User: The target is a metagenomic aldehyde ferredoxin oxidoreductase C-terminal domain-containing protein, or possibly one domain of it: MGYINIEQLIEAAPDVISRGTLGDIKTSFGLAKHWAENCVLGKMVDSLLFVGQGIDDVVDEMAYAFKKGKIESEDYDAYISKLEEFQWGTVPRMVKDILPERCSCKLRKEE

The starting design is a 73-residue minibinder: MAEKRTVAEVQRSLRELRAEAFGKFKSIIEILFHGPPGPDSPEAREIRRLAREADAIVARIYEVMRELRRALR

The two are predicted to dock like this:
């Protein structure tokens, strides 16, 4: 079960997307992972919220570029699909893999 | 027969839906933080309810993403 990872998401990004926005997603996801590994769940959740906000910012940049004719529909559709795979596949998988290992007495019950 | 929304309205709707889905995820984590609930407990039922609600919001997000795609034309 291989969802797109953060490095693949960044590498696949169309040139029209600002590097700052992509960098913010990478930083926030890394922080969420860090807080998950230390079982600081409030900060993990806050960092994941910033990941989602970054994804929304990328979607806005994609929409603008598409309306201006700077990205083709095939490339738009493909990257939108990757963004949502990251949000709803990769992010929950990271949480599901890390938290039982680091917070097992509190979270390990769906096994 | 829904009225067509502007791109800006659709974008705002996406942000609101993503935040709402995340709120459900946050609530689930907060319940689990206090230890595993029994399978028939009120806490376990609440987690399942929150998960179903989150799944429904995600499905709605995919619908709104398609709406955005159409509105760009």
């Amino acid at each position: 079960m291989g969802y797109i990872n953060i490095e693949q998401l960044i590498e696949a990004a169309p040139d029209v997307i600002s590097r700052g926005t992509l960098g913010d997603i990478k930083t926030s996801f890394g922080l969420a992972k860090h807080w998950a590994e230390n079982c600081v769940l409030g900060k993990m959740v806050d960092s994941l919220l910033f990941v989602g906000q970054g994804i929304d910012d990328v979607v806005d940049e994609m929409a603008y570029a598409f309306k201006k004719g700077k990205i083709e529909s095939e490339d738009y559709d493909a990257y939108i699909s990757k963004l949502e795979e990251f949000q709803w596949g990769t992010v929950p998988r990271m949480v599901k893999d890390i938290l039982p290992e680091r917070c097992s007495c509190k979270l390990r019950k769906e096994e | 027969m829904a009225e067509k929304r502007t791109v800006a309205e659709v974008q705002r709707s996406l942000r609101e839906l993503r935040a709402e889905a995340f709120g459900k995820f946050k609530s689930i984590i907060e319940i689990l933080f206090h230890g595993p609930p029994g399978p028939d407990s009120p806490e376990a039922r609440e987690i399942r309810r929150l998960a179903r609600e989150a799944d429904a919001i995600v499905a709605r997000i995919y619908e709104v993403m398609r709406e955005l795609r159409r509105a760009l034309r």

What is the site like?

Model: It is mostly helical. The target offers nonpolar side chains, including Leu41, Val45, Leu48, Phe66 and Trp88, alongside the acidic Asp56, Asp57, Asp60, Asp77 and Glu84. The binder lays two helices across them. All structures and binding effects here are predictions, not experimental findings.

User: Each round mutates the baseline, the best binder so far. What does arginine 15 to aspartate do?

Model: Arg15, in the first helix, forms salt bridges with target Asp57 and Asp60 and rests against Asp56. Computed binding goes down sharply, and no reliable pose emerges. The new carboxylate is probably repelled by those three acids.

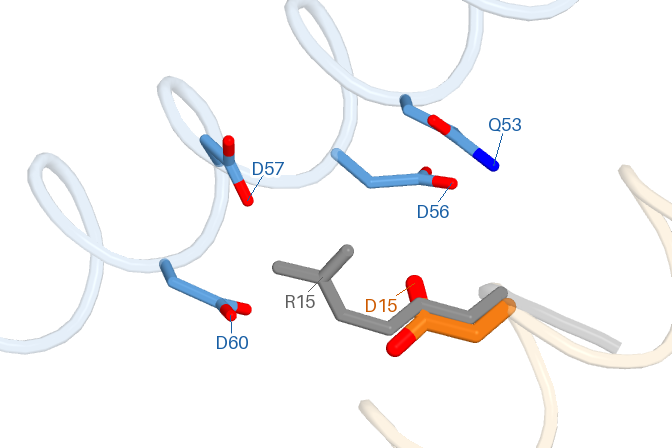
Arginine 15 to aspartate is overlaid on the baseline pose near target Asp56, Asp57 and Asp60, with the old side chain gray, the new one orange and target residues blue. Each close-up shows one of several predicted models, with close polar atoms joined by dashes; a bond that most other predictions lack is treated as absent in the text.

User: What about lysine 26 to isoleucine with phenylalanine 33 to glutamate?

Model: Both sit in the first helix, Lys26 against target Val45 and Phe33 against target Leu41. The pair greatly underperforms in silico and cannot be placed with confidence. A charge beside Leu41 may be costly, but the two effects cannot be separated.

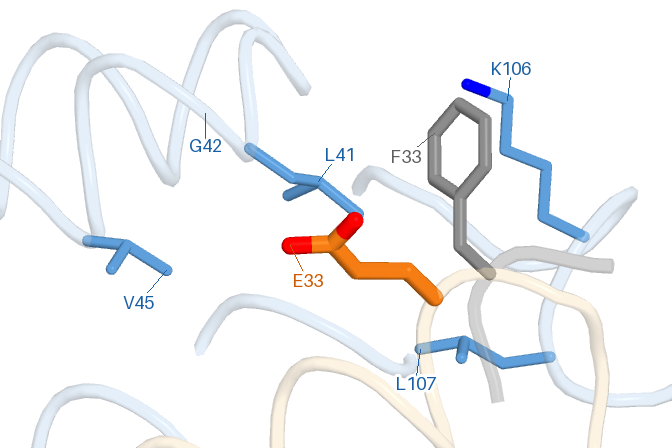
Phenylalanine 33 to glutamate is shown near target Leu41, Val45 and Leu107.

User: And phenylalanine 22 to isoleucine?

Model: Phe22 reaches from the first helix to target Val45, Leu48 and Leu49. Computed binding goes far down, leaving the pose uncertain. Isoleucine is still hydrophobic, but its shorter, branched shape probably cannot fill this patch as the ring does.

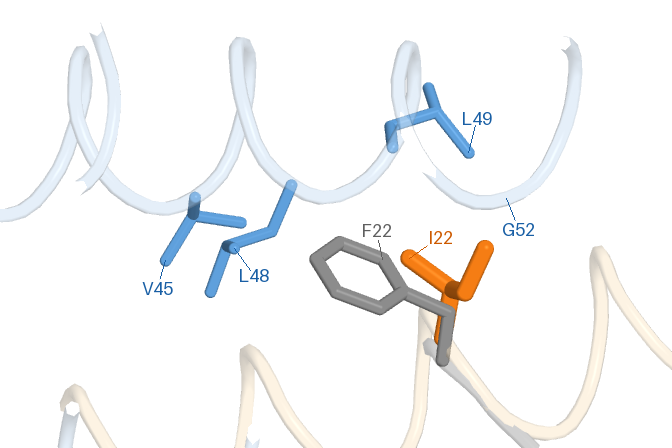
Phenylalanine 22 to isoleucine is overlaid on the baseline pose beside target Val45, Leu48 and Leu49.

User: How does leucine 14 to phenylalanine fare?

Model: Leu14, in the first helix, only grazes target Asp56 and Val59. The variant underperforms in silico by a wide margin. It has no dependable pose, perhaps because there is too little room for a rigid ring.

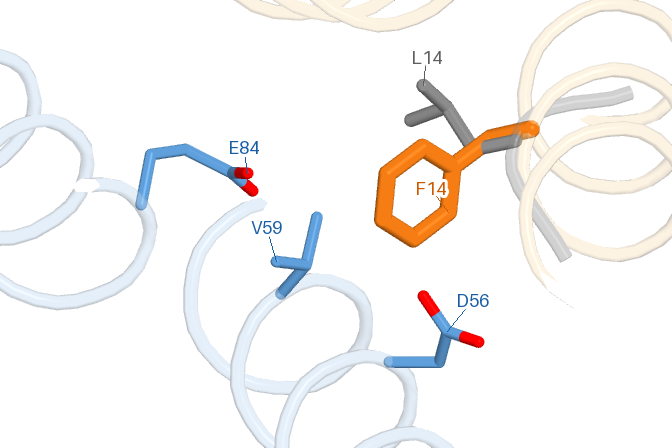
Leucine 14 to phenylalanine is laid onto the baseline pose near target Asp56, Val59 and Glu84.

User: What happens with phenylalanine 25 to asparagine?

Model: Phe25, also in the first helix, lies against target Leu48 and Val95. Computed binding goes down, though less than in the earlier rounds. Asn25 just brushes target Trp88 and Pro92, suggesting that it lacks the surface a ring provides. Elsewhere, binder Ile29 gains contact with target Val95, while binder Arg15 loses its bridge to target Asp57.

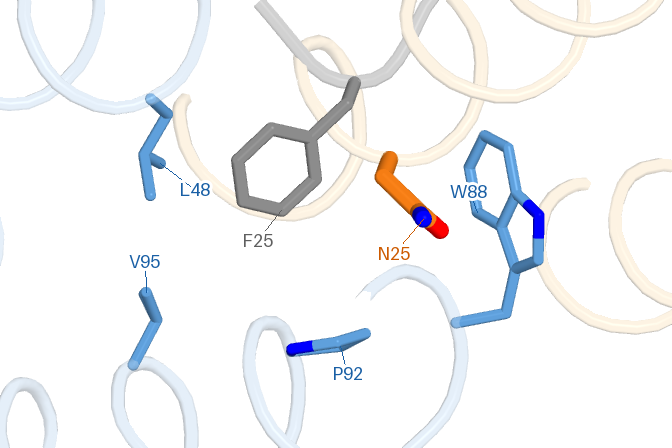
Phenylalanine 25 to asparagine appears among target Leu48, Trp88, Pro92 and Val95.

User: And arginine 15 to proline?

Model: The baseline is still the starting design, with Arg15 bridging target Asp57 and Asp60. This mutation underperforms heavily in silico, with no trustworthy pose. As with aspartate, losing the positive charge probably hurts, and proline may also distort the helix.

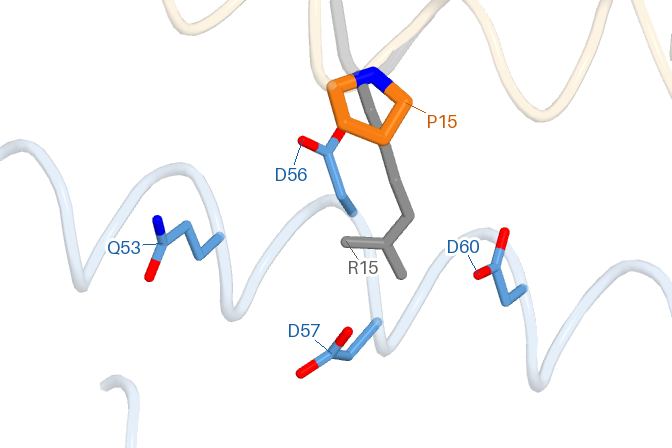
Arginine 15 to proline is overlaid on the baseline pose near target Asp56, Asp57 and Asp60.

User: What about arginine 73 to phenylalanine?

Model: Arg73, at the binder's tail, has no lasting contact with the target. Computed binding goes down steeply. Phe73 does touch target Phe66 and Ser73, so the contacts do not explain the loss.

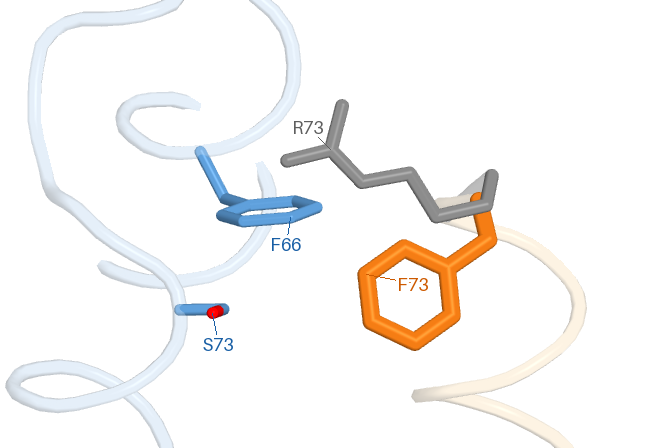
Arginine 73 to phenylalanine is shown beside target Phe66 and Ser73.

User: What does phenylalanine 22 to lysine do?

Model: This replaces the ring covering target Val45, Leu48 and Leu49. In silico, it underperforms severely, and the binder has no clear placement. Both replacements at this position suggest that the ring matters, and lysine would also bring a charge onto a nonpolar surface.

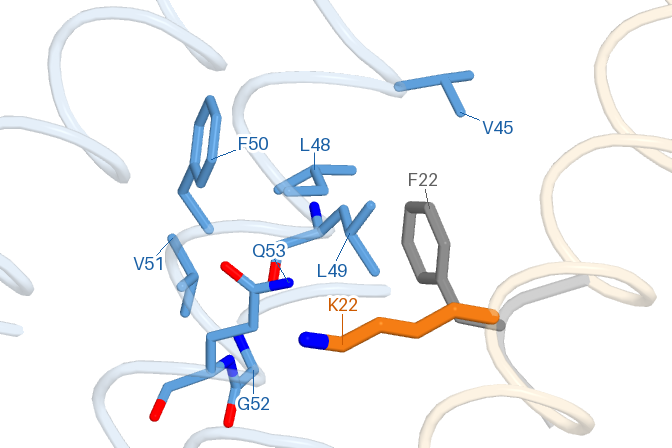
Phenylalanine 22 to lysine is laid onto the baseline pose by target Val45, Leu48 and Leu49.

User: And arginine 18 to phenylalanine?

Model: From the first helix, Arg18 forms salt bridges with target Asp56 and Glu84 and touches Gly52 and Gln87. Computed binding goes down a long way, without a credible pose. The likely reason is that a nonpolar ring cannot pair with either acid.

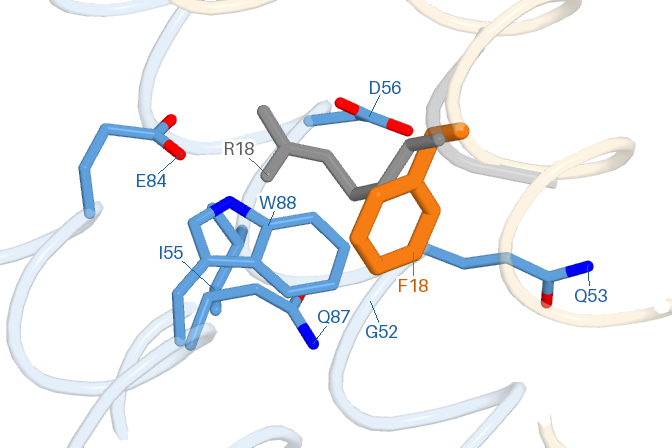
Arginine 18 to phenylalanine is overlaid on the baseline pose among target Asp56, Glu84 and Gln87.

User: How about leucine 14 to alanine with isoleucine 29 to proline?

Model: Both first-helix residues make only light contact, Leu14 with target Asp56 and Val59, and Ile29 with target Leu41, Val45 and Val95. Together the mutations greatly underperform in silico, and the pose is unresolved. Proline may disrupt the helix, though alanine could contribute too.

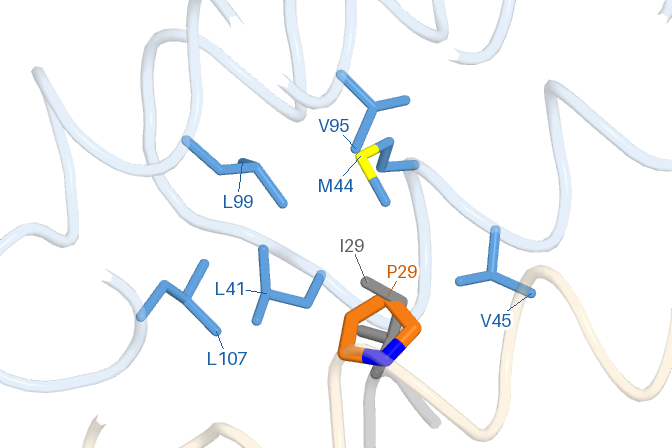
Isoleucine 29 to proline is laid onto the baseline pose near target Leu41, Val45 and Val95.

User: What happens with arginine 69 to lysine?

Model: Arg69, in the second helix, lies against target Tyr76 and forms a salt bridge with Asp77. The variant outperforms the starting design in silico and becomes the baseline. Lys69 keeps those contacts, reaches target Phe66 and hydrogen-bonds to target Ser73. Its smaller charged tip may fit better while still pairing with the acid. Binder Arg15 also gains a bridge to target Asp56, while binder Met65 loses contact with target Glu84.

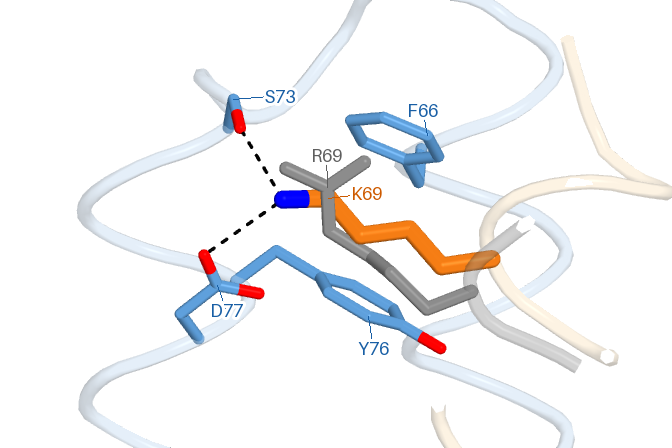
Arginine 69 to lysine is shown with target Phe66, Ser73, Tyr76 and Asp77.

User: And glutamine 11 to lysine with valine 58 to phenylalanine?

Model: Gln11, in the first helix, hydrogen-bonds to target Asp60, and Val58, in the second, touches target Trp88. Against the new baseline, computed binding goes down sharply, with no reliable pose. Phenylalanine may crowd Trp88, but neither mutation is tested alone.

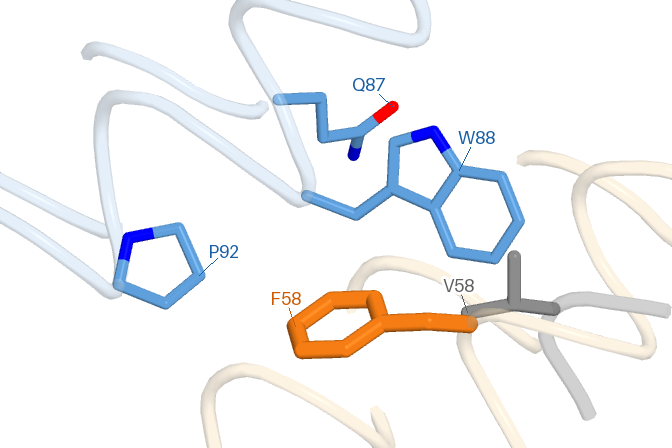
Valine 58 to phenylalanine appears near target Gln87, Trp88 and Pro92.

User: What about leucine 72 to proline?

Model: Leu72, at the end of the second helix, nestles against target Ala63, Phe66 and Lys67. The mutation underperforms in silico by a large margin, and the binder's placement becomes uncertain. Proline probably sacrifices that hydrophobic contact and may unsettle the last turn.

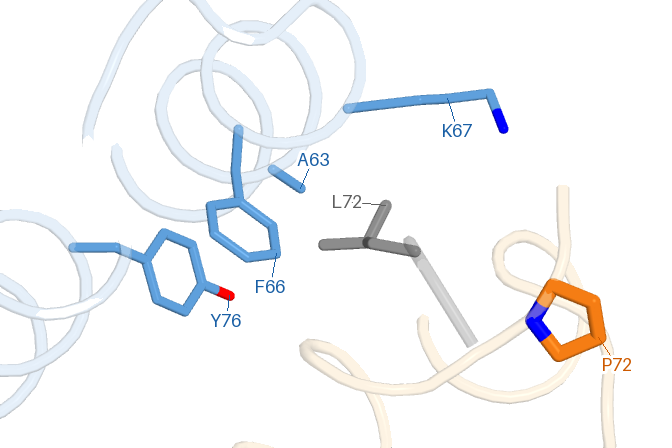
Leucine 72 to proline is overlaid on the baseline pose beside target Ala63, Phe66 and Lys67.

User: How does phenylalanine 25 to histidine fare with alanine 56 to glutamate?

Model: In this baseline, Phe25 touches target Val91, Pro92 and Val95, while Ala56, in the binder's second helix, has no consistent target contact. Computed binding goes up, so both mutations join Lys69 in the baseline.

His25 rests against target Trp88 and Pro92, and Glu56 still has no steady target partner. Binder Leu32 gains contacts with target Lys96 and Leu99, while binder Gln11 loses its hydrogen bond to target Asp60. Unlike asparagine, histidine keeps a flat ring, which may suit this spot, but the gain cannot be assigned to either mutation alone.

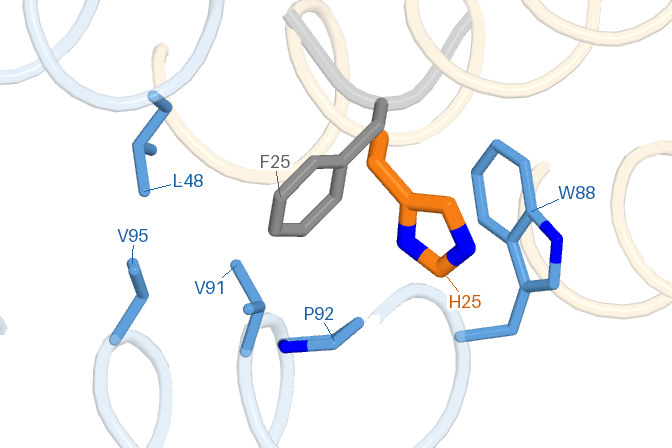
Phenylalanine 25 to histidine is shown among target Trp88, Val91, Pro92 and Val95.

User: And methionine 65 to histidine?

Model: Met65, in the second helix, touches target Val59 and Ile80. Histidine outperforms it in silico and is carried forward. His65 keeps both contacts and adds a hydrogen bond to target Glu84, so it plausibly suits this border between nonpolar and acidic surface. Binder Arg18 also gains a hydrogen bond to the backbone of target Gly52, although binder Leu32 loses its two new contacts.

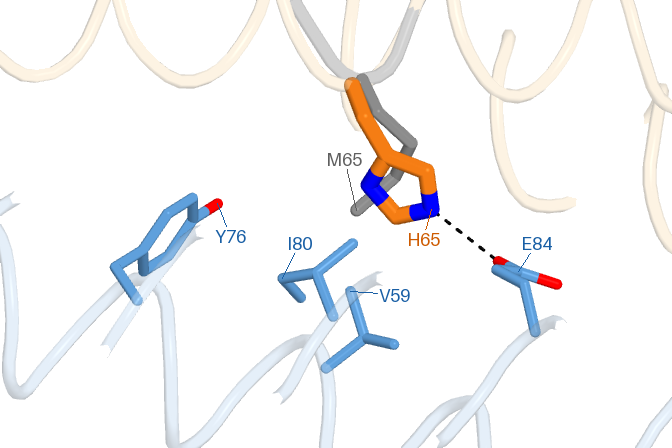
Methionine 65 to histidine appears with target Val59, Ile80 and Glu84.

User: What about alanine 21 to glutamate with arginine 73 to lysine?

Model: Ala21, in the first helix, sits against target Trp88, and Arg73 now touches target Phe66. Computed binding goes far down, so the baseline stands. Both new residues keep those partners, but binder Arg18 loses its hydrogen bonds to target Gly52 and Gln87, and binder Phe22 loses contact with Trp88. A larger, charged residue at position 21 may disturb its neighbors, though Lys73 could share the blame.

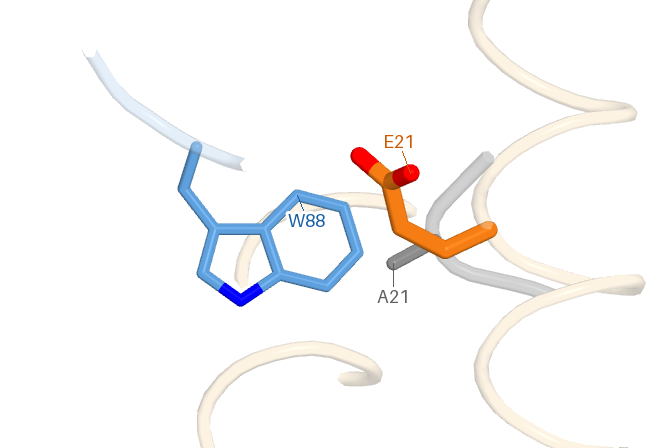
Alanine 21 to glutamate is shown beside target Trp88.

User: Which design is best overall?

Model: It combines arginine 69 to lysine, phenylalanine 25 to histidine, alanine 56 to glutamate and methionine 65 to histidine, and it far outperforms the starting design in silico, with a confidently predicted interface: MAEKRTVAEVQRSLRELRAEAFGKHKSIIEILFHGPPGPDSPEAREIRRLAREADEIVARIYEVHRELKRALR

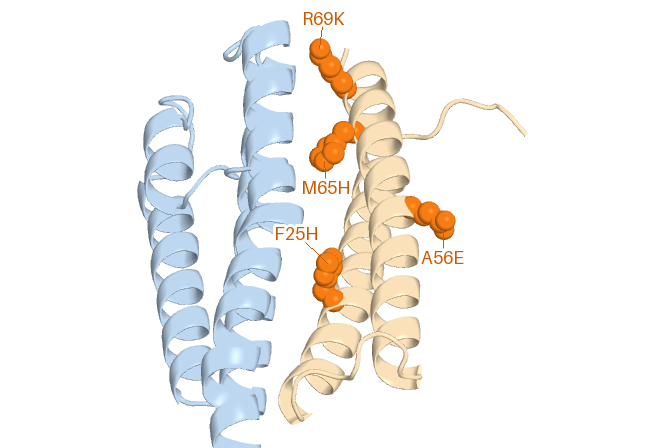
The final complex shows the target in pale blue and the binder in pale orange, with side chains that differ from the start as orange spheres.

User: So what does this target want from a binder?

Model: The predictions favor positive charges facing its acids: binder Arg15 at target Asp60, binder Arg18 between target Asp56 and Glu84, and binder Lys69, in preference to arginine, at target Asp77. At binder position 65 they favor histidine, which combines nonpolar contact with a hydrogen bond to target Glu84.

They also favor well-fitted hydrophobic side chains, notably binder Phe22 on target Leu48, Leu49 and Trp88, and binder Leu72 by target Ala63 and Phe66. Binder Ala21, His25, Val58 and Ile61 surround target Trp88, and a ring appears useful at position 25. Keeping positions 21 and 58 small and position 33 hydrophobic looks sensible, though that rests on paired mutations.

The predictions argue against removing the charge at binder positions 15 or 18, replacing the ring at 22, enlarging Leu14, placing phenylalanine at 73, or putting proline into either helix.